User: The target is a single-stranded DNA-binding protein from Magnetobacterium: MYNRVTLAGYITHPPDFRLVDDDKSVVTLRLAVNSFEEVLFIDVVAFDKQAESCHKYLDKGSPILVEGRLKESTWEYEGQKKTKVQCIASKVVFLPRSGAKPELEEPF

The starting binder is a nanobody: QVQLQESGGGLVQAGGSLRLSCAASGNGFRDYIFGWYRQAPGKEREFVAGILDTTTKYADSVKGRFTISRDNAKNTVYLQMNSLKPEDTAVYYCAARRLMKSEKYWGQGTQVTVSS

A model of the two together, with the target as the first chain:
């Protein structure tokens, strides 16, 4: 079995940082990955020291490269089963800016 | 390194309020995550609240009653405690950890006693 993904793109929102306590934390990044005329939007989740680093240094429009694995999350809302795929980051690399920020908007 | 000094503890009636302060000395106040812990007699020290920048977290037992905040100009972290209950009686400790580091620094603690 094998589950690895490498993604590079820009985050579309400020990092959504949450504390679990003063030692443990989680960040969720909304990543836009442009490919030709298509855009993939996917959540990237990072933990603890990496979450703190993302919180401190990233902002809307920041370019990143992510190595991780895909995870399916399932929950119920109003009696319906909901599913989404998230990238659980093992490594988040902060990329240099290209000199001009893209104007990114979430389609939802 | 950072040195922490708590103040503002004391005796208060149930339903009352107290504001704890944690004065931090040393460089880089804005690079620290701060927390409040408490330890009642015979119990383990437990997490109460934490703050990094404007992001906060509270233990379930204090949500809605306690508010953590920070003042970067005064290098001070606060814990506003409202609607106090006898079970809030404990020594309250301020803790600090520099971002992306593991070492945690502790204050000496301040006693909070809530009487009925």
């Amino acid at each position: 079995m094998y589950n690895r993904v490498t993604l590079a793109g820009y985050i579309t929102h400020p990092p959504d940082f949450r504390l679990v306590d003063d030692d443990k934390s989680v960040v969720t990044l909304r990543l836009a990955v442009n490919s030709f005329e298509e855009v993939l939007f996917i959540d990237v989740v990072a933990f603890d020291k990496q979450a703190e680093s993302c919180h401190k240094y990233l902002d809307k429009g920041s370019p990143i490269l992510v190595e991780g694995r895909l995870k399916e999350s399932t929950w119920e809302y109003e009696g319906q089963k909901k599913t989404k795929v998230q990238c659980i980051a093992s490594k988040v690399v902060f990329l240099p800016r290209s000199g001009a920020k893209p104007e990114l908007e979430e389609p939802f | 390194q950072v040195q922490l000094q708590e103040s503002g503890g004391g005796l208060v009636q149930a339903g009352g309020s107290l504001r704890l302060s944690c004065a931090a000395s040393g460089n880089g106040f804005r690079d620290y995550i701060f927390g409040w812990y408490r330890q009642a007699p015979g119990k383990e020290r437990e997490f109460v609240a934490g703050i990094l920048d404007t992001t906060t977290k509270y233990a379930d037992s204090v949500k809605g009653r306690f508010t953590i905040s920070r003042d970067n100009a005064k290098n001070t972290v606060y814990l506003q405690m409202n609607s106090l209950k006898p079970e809030d009686t404990a020594v309250y400790y301020c803790a600090a950890r520099r971002l992306m580091k593991s070492e945690k620094y502790w204050g000496q603690g301040t006693q909070v006693t809530v009487s009925s």

Where does it sit, numbering each chain sequentially?

Reply: The target site comprises strand residues F17, R18 and L19, a loop of V20 and the acidic D21, D22 and D23, and helical residues K49, E52, S53, H55, K56 and Y57. The nanobody's CDR2 lies against the strand, its framework meets the loop, CDR1 reaches strand, loop and helix, and CDR3 spans loop and helix. All structures and binding effects here are computed and would need testing in the laboratory.

User: What does K57->R/L99->P do to the nanobody?

Reply: It ranks worse than the starting design, our parent sequence. K57 in CDR2 lies against target L19 and V20, and L99 in CDR3 against target E52. The variant has no reliable pose. Proline may strain CDR3, but the two effects cannot be separated.

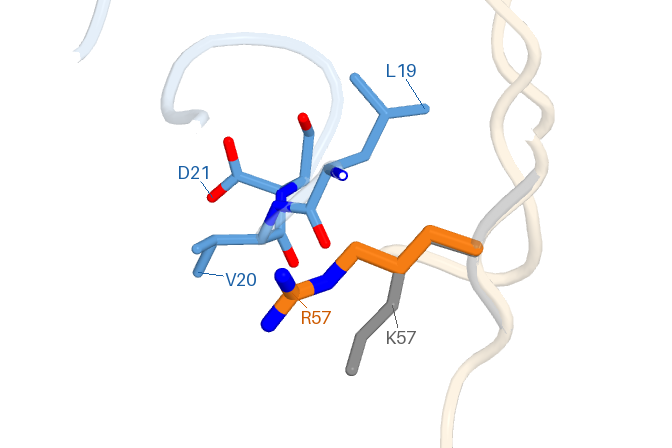
K57->R overlaid on the parent's pose near target L19, V20 and D21, with the old side chain gray, the new one orange and target residues blue. Throughout, dashed lines are the polar contacts of just the one model drawn; only those that persist from model to model count as bonds in the text.

User: And T55->W/L99->H?

Reply: Predicted affinity falls. A bulky ring replaces CDR2's T55 beside target F17, and a more polar side chain replaces L99 beside target E52. The binder's placement becomes uncertain, and either substitution could be responsible.

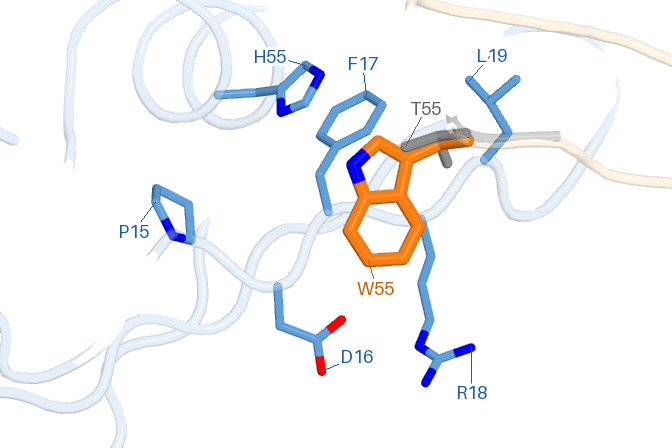
T55->W near target F17, R18, L19 and H55.

User: What about I51->L?

Reply: Predicted affinity rises sharply, and this becomes the parent sequence. Both side chains at this CDR2 position only graze target L19, so the contacts do not explain the gain. Leucine's different branching might seat the loop better.

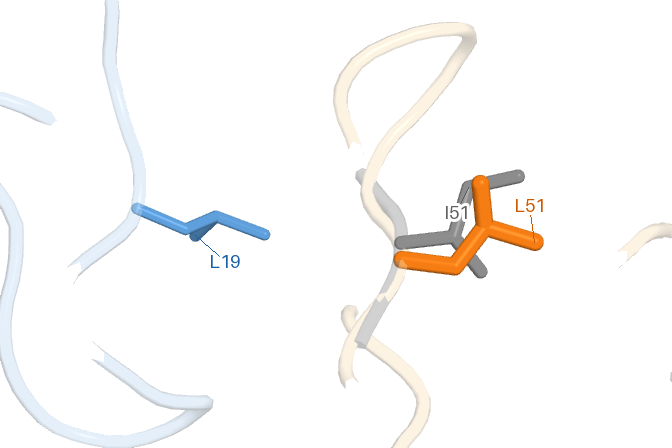
I51->L beside target L19.

User: How does D31->K fare?

Reply: It ranks far worse. D31 in CDR1 forms a salt bridge with target K56, and the variant cannot be placed with confidence. Lysine presumably turns that attraction into repulsion.

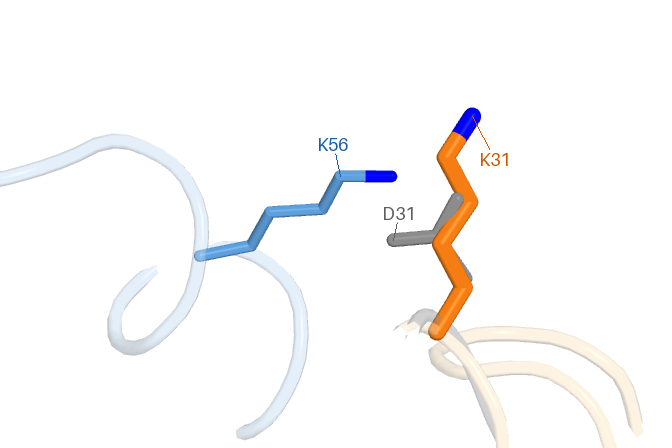
D31->K overlaid on the parent's pose beside target K56.

User: What happens with M100->N?

Reply: The modelled interface deteriorates greatly. M100 in CDR3 rests against target S53 and Y57 while its backbone hydrogen-bonds to target E52. With asparagine, no dependable pose emerges, perhaps because a short polar group cannot replace methionine's nonpolar surface.

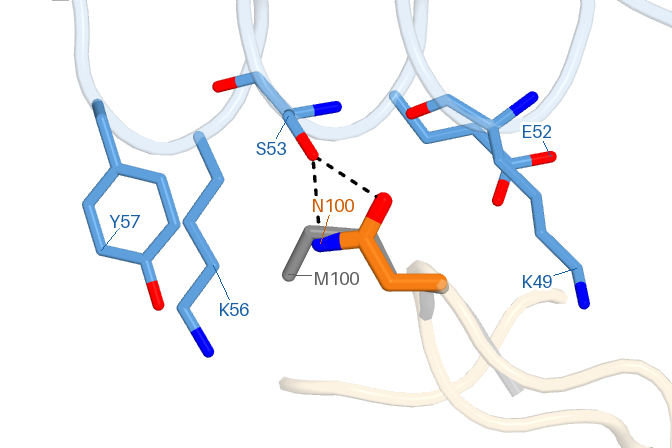
M100->N near target E52, S53 and Y57.

User: And L99->G?

Reply: That comes out far behind in the prediction, with no clear binding mode. Glycine removes the side chain that lies along target E52 and may also loosen CDR3.

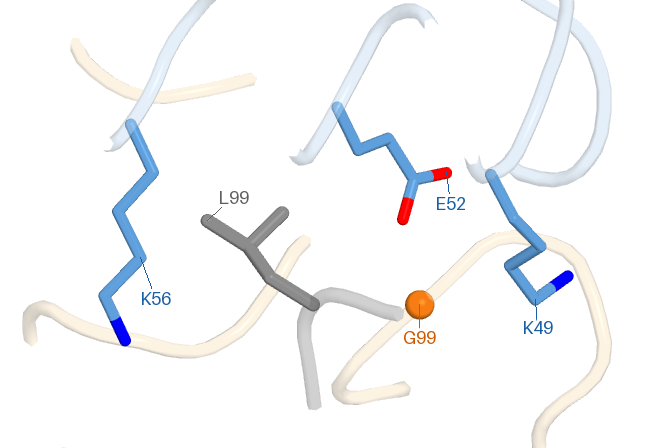
L99->G overlaid on the parent's pose near target K49, E52 and K56.

User: What does T55->V do?

Reply: It ranks better and joins I51->L in the parent sequence. Both threonine and valine touch target F17 and L19, but exchanging a hydroxyl for a methyl probably suits those hydrophobic neighbors. Elsewhere, binder F47 gains contact with target D22, binder S102 hydrogen-bonds to target K49, and binder R97 no longer lies close to that lysine's like charge.

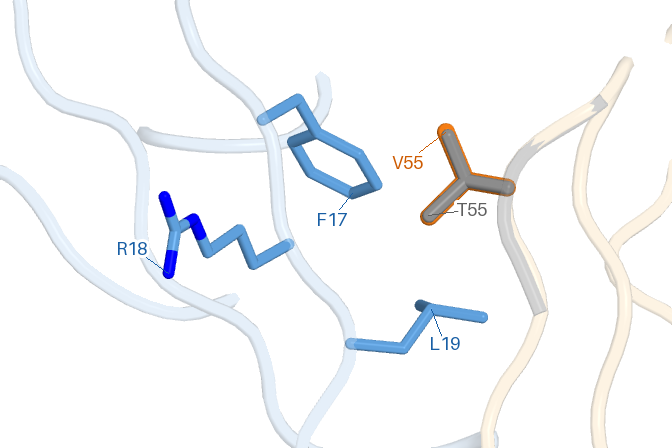
T55->V beside target F17, R18 and L19.

User: How about K57->E?

Reply: It is computed to be strongly unfavorable. Glutamate touches target L19 and V20 just as lysine does, so direct contacts offer no explanation. Extra negative charge near the target's acidic loop may contribute.

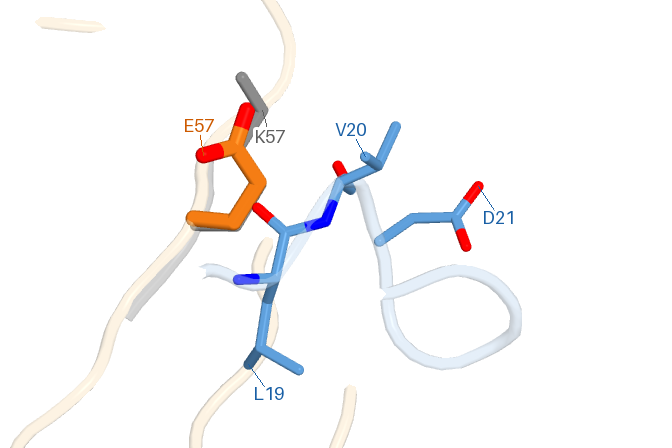
K57->E near target L19, V20 and D21.

User: And S102->L?

Reply: Predicted affinity falls steeply. Leucine at this CDR3 position presses against target K49 but cannot make serine's hydrogen bond. Binder D31 also loses its bridge to target K56, and binder F47 its contact with target D22, suggesting that the added bulk shifts the interface.

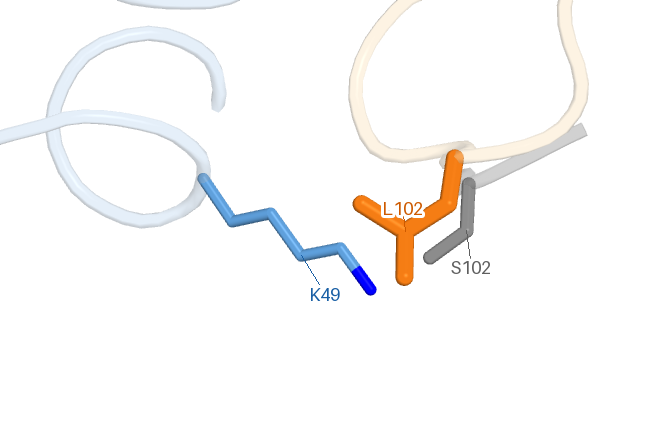
S102->L beside target K49.

User: What about M100->K?

Reply: It ranks far worse, with no trustworthy pose. Lysine has the length to replace methionine against target S53 and Y57, but brings a charge close to the target's lysines. Together with the asparagine trial, this suggests a preference for a nonpolar side chain.

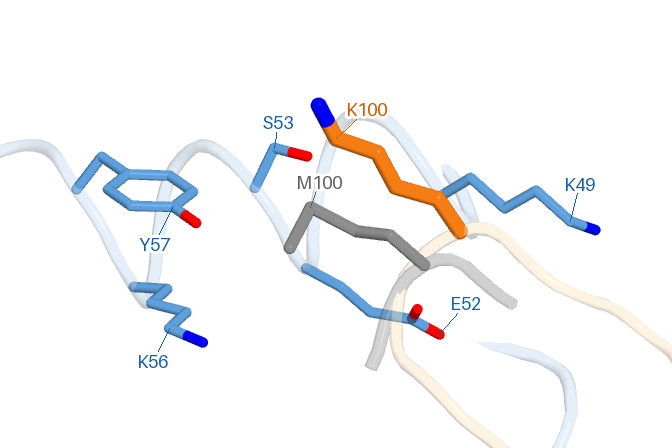
M100->K near target K49, S53, K56 and Y57.

User: How does L51->R/A95->G compare?

Reply: The pair comes out behind in the prediction. Arginine brushes target L19 as leucine does, while glycine gives up the faint contact between CDR3's A95 and target D22. Binder L52 also leaves target H55. The trial does not show which substitution matters more.

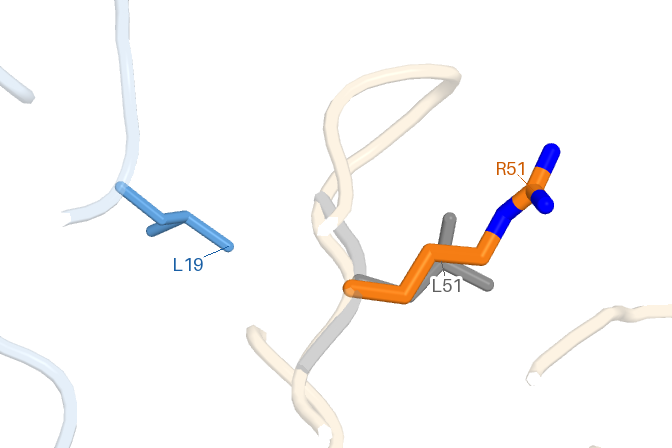
L51->R beside target L19.

User: And G35->T/L52->Y?

Reply: The modelled interface deteriorates markedly. In CDR2, L52 spans target F17 and H55, whereas tyrosine keeps only H55. In CDR1, position 35 trades a glancing contact with target D22 for one with D23. Binder I33 and F47 lose target D22, and binder D53 loses its hydrogen bond to target H55. Either enlargement could disturb the fit.

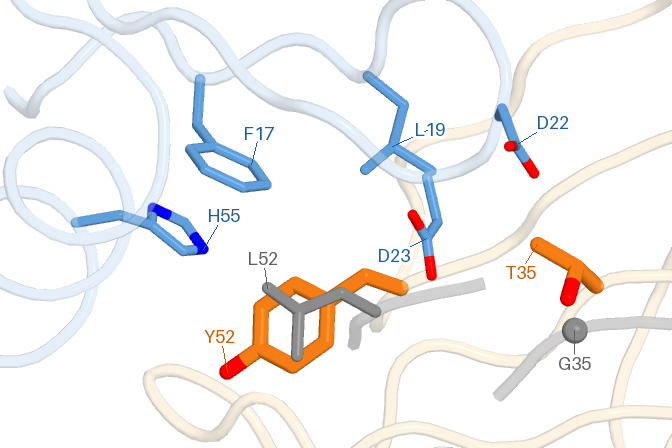
G35->T/L52->Y near target F17, D22, D23 and H55.

User: What does R97->G do?

Reply: Predicted affinity falls a long way. R97 in CDR3 forms salt bridges with target D23 and E52 and hydrogen-bonds to the backbone of target D22. Glycine leaves the pose unresolved, which suggests that arginine anchors the binder between loop and helix.

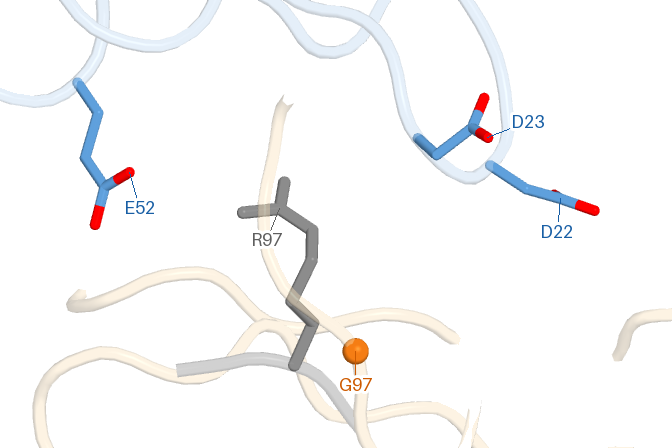
R97->G near target D22, D23 and E52.

User: And K104->L?

Reply: It is computed to be highly unfavorable. K104 in CDR3 pairs with target D22 and D23, while leucine makes no lasting target contact. Binder I33 also loses target D22. The acidic loop appears to need a positive partner here.

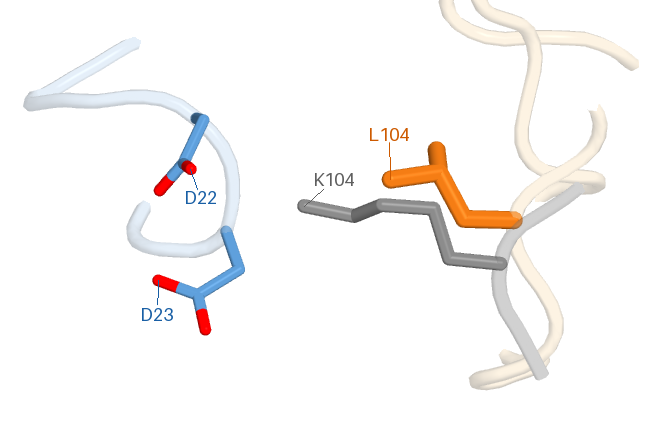
K104->L near target D22 and D23.

User: How does V55->P fare?

Reply: It ranks far worse. Valine's contacts with target F17 and L19 disappear, and the nanobody adopts another pose. Proline's rigid backbone may reshape the CDR2 turn.

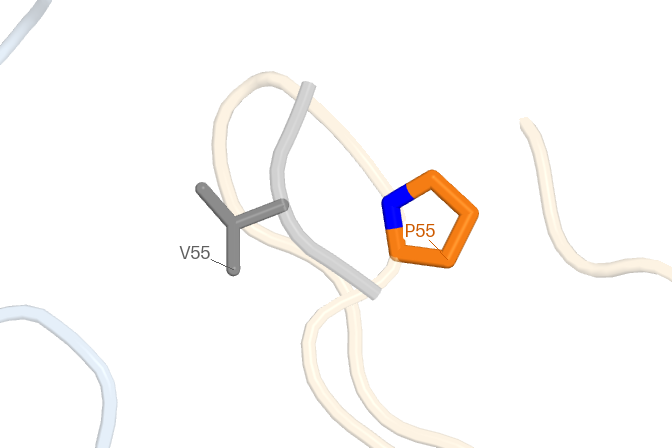
V55->P, with the parent binder overlaid on the variant's pose and no target residue near enough to draw.

User: What about L52->M?

Reply: Predicted affinity falls. Methionine keeps target F17 but exchanges H55 for L19. The contact of binder F47 with target D22 and the hydrogen bond from binder S102 to target K49 vanish, and binder R97 again approaches that lysine. Leucine's branched shape seems to matter beyond its hydrophobicity.

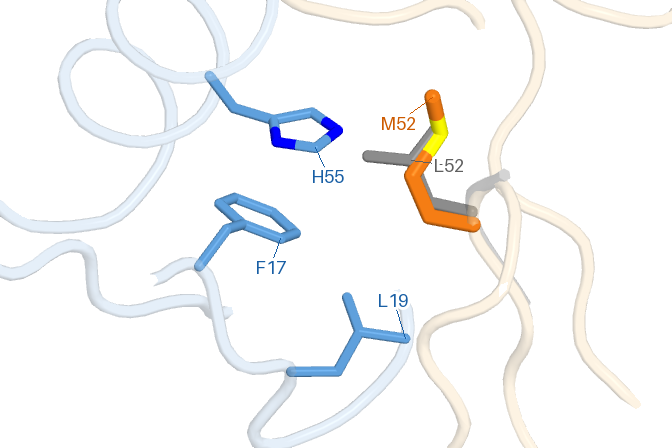
L52->M near target F17, L19 and H55.

User: And D31->N/S102->T?

Reply: These come out far behind in the prediction. Neutral asparagine loses the salt bridge to target K56, and threonine, despite its hydroxyl, loses the hydrogen bond to target K49. Each only skims its lysine, and their separate costs are unknown.

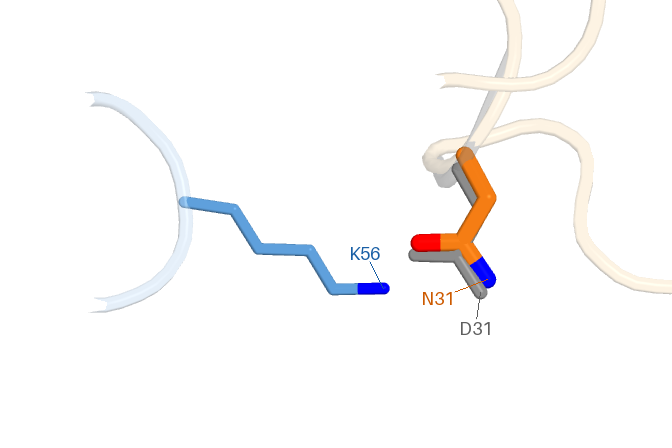
D31->N beside target K56.

User: What happens with L52->F?

Reply: The modelled interface deteriorates substantially. Like tyrosine, phenylalanine keeps target H55 but loses F17, and the hydrogen bond from binder D53 to target H55 breaks. Binder D31 loses its bridge to target K56 too, although binder K104 gains packing against target D23. An aromatic ring appears too bulky for this spot.

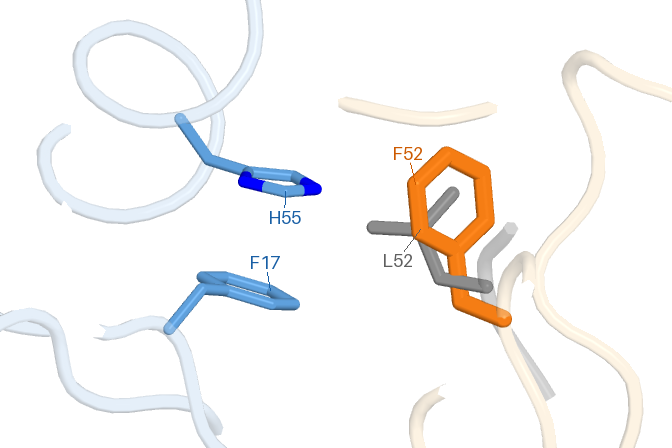
L52->F near target F17 and H55.

User: How about K57->E/E103->L?

Reply: The pair ranks better and is carried forward. E57 keeps lysine's contacts with target L19 and V20, and position 103 in CDR3 has no persistent target contact before or after. Since K57->E alone ranks far worse on the same parent sequence, E103->L makes the difference in this combination, though it is never tried alone. The contacts do not show why. Removing one acid may offset adding another near an acidic site.

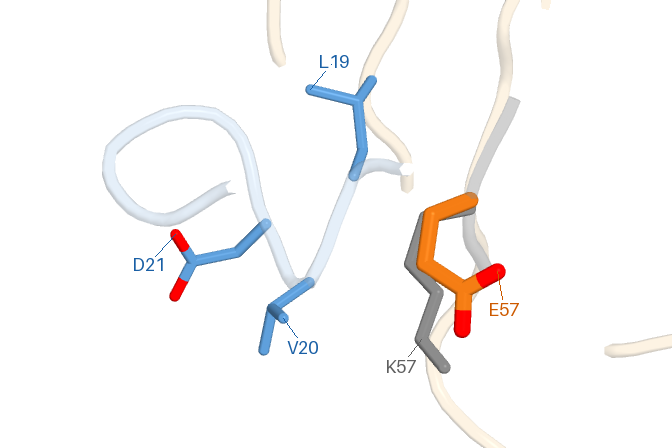
K57->E near target L19, V20 and D21.

User: Which design is best overall?

Reply: The one carrying I51->L/T55->V/K57->E/E103->L, which ranks far better than the start and has a confidently predicted interface: QVQLQESGGGLVQAGGSLRLSCAASGNGFRDYIFGWYRQAPGKEREFVAGLLDTVTEYADSVKGRFTISRDNAKNTVYLQMNSLKPEDTAVYYCAARRLMKSLKYWGQGTQVTVSS

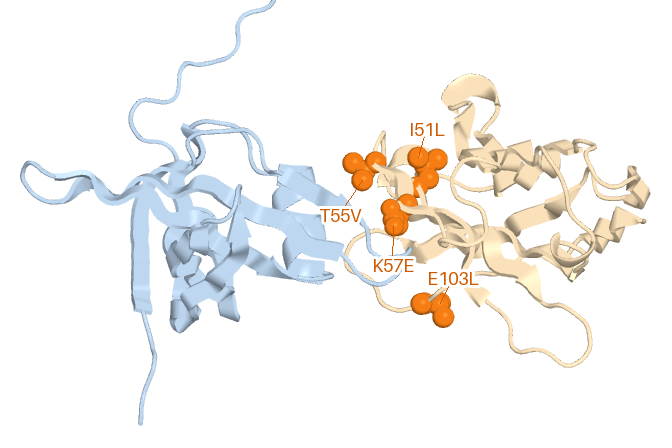
The final complex, with the target pale blue, the binder pale orange and side chains that differ from the start as orange spheres.

User: What does this target want from a binder?

Reply: The predictions favor complementary charges, with binder R97 and K104 facing target D22, D23 and E52, and binder D31 facing target K56. They favor modest aliphatic side chains by the strand, with binder L52 between target F17 and H55 and binder V55 against target F17 and L19. Along the helix, they prefer nonpolar L99 and M100 on the binder, and its small, polar S102 at target K49.

Binder I33, Y37 and F47 hold the acidic loop and binder D53 hydrogen-bonds to target H55, though none is varied. Leucine is favored at binder position 51 despite minimal contact, and E57 only in company with L103.

The predictions argue against removing the salt bridges, enlarging L52 or S102, making M100 polar or charged, and putting proline at binder position 55 or glycine at 99.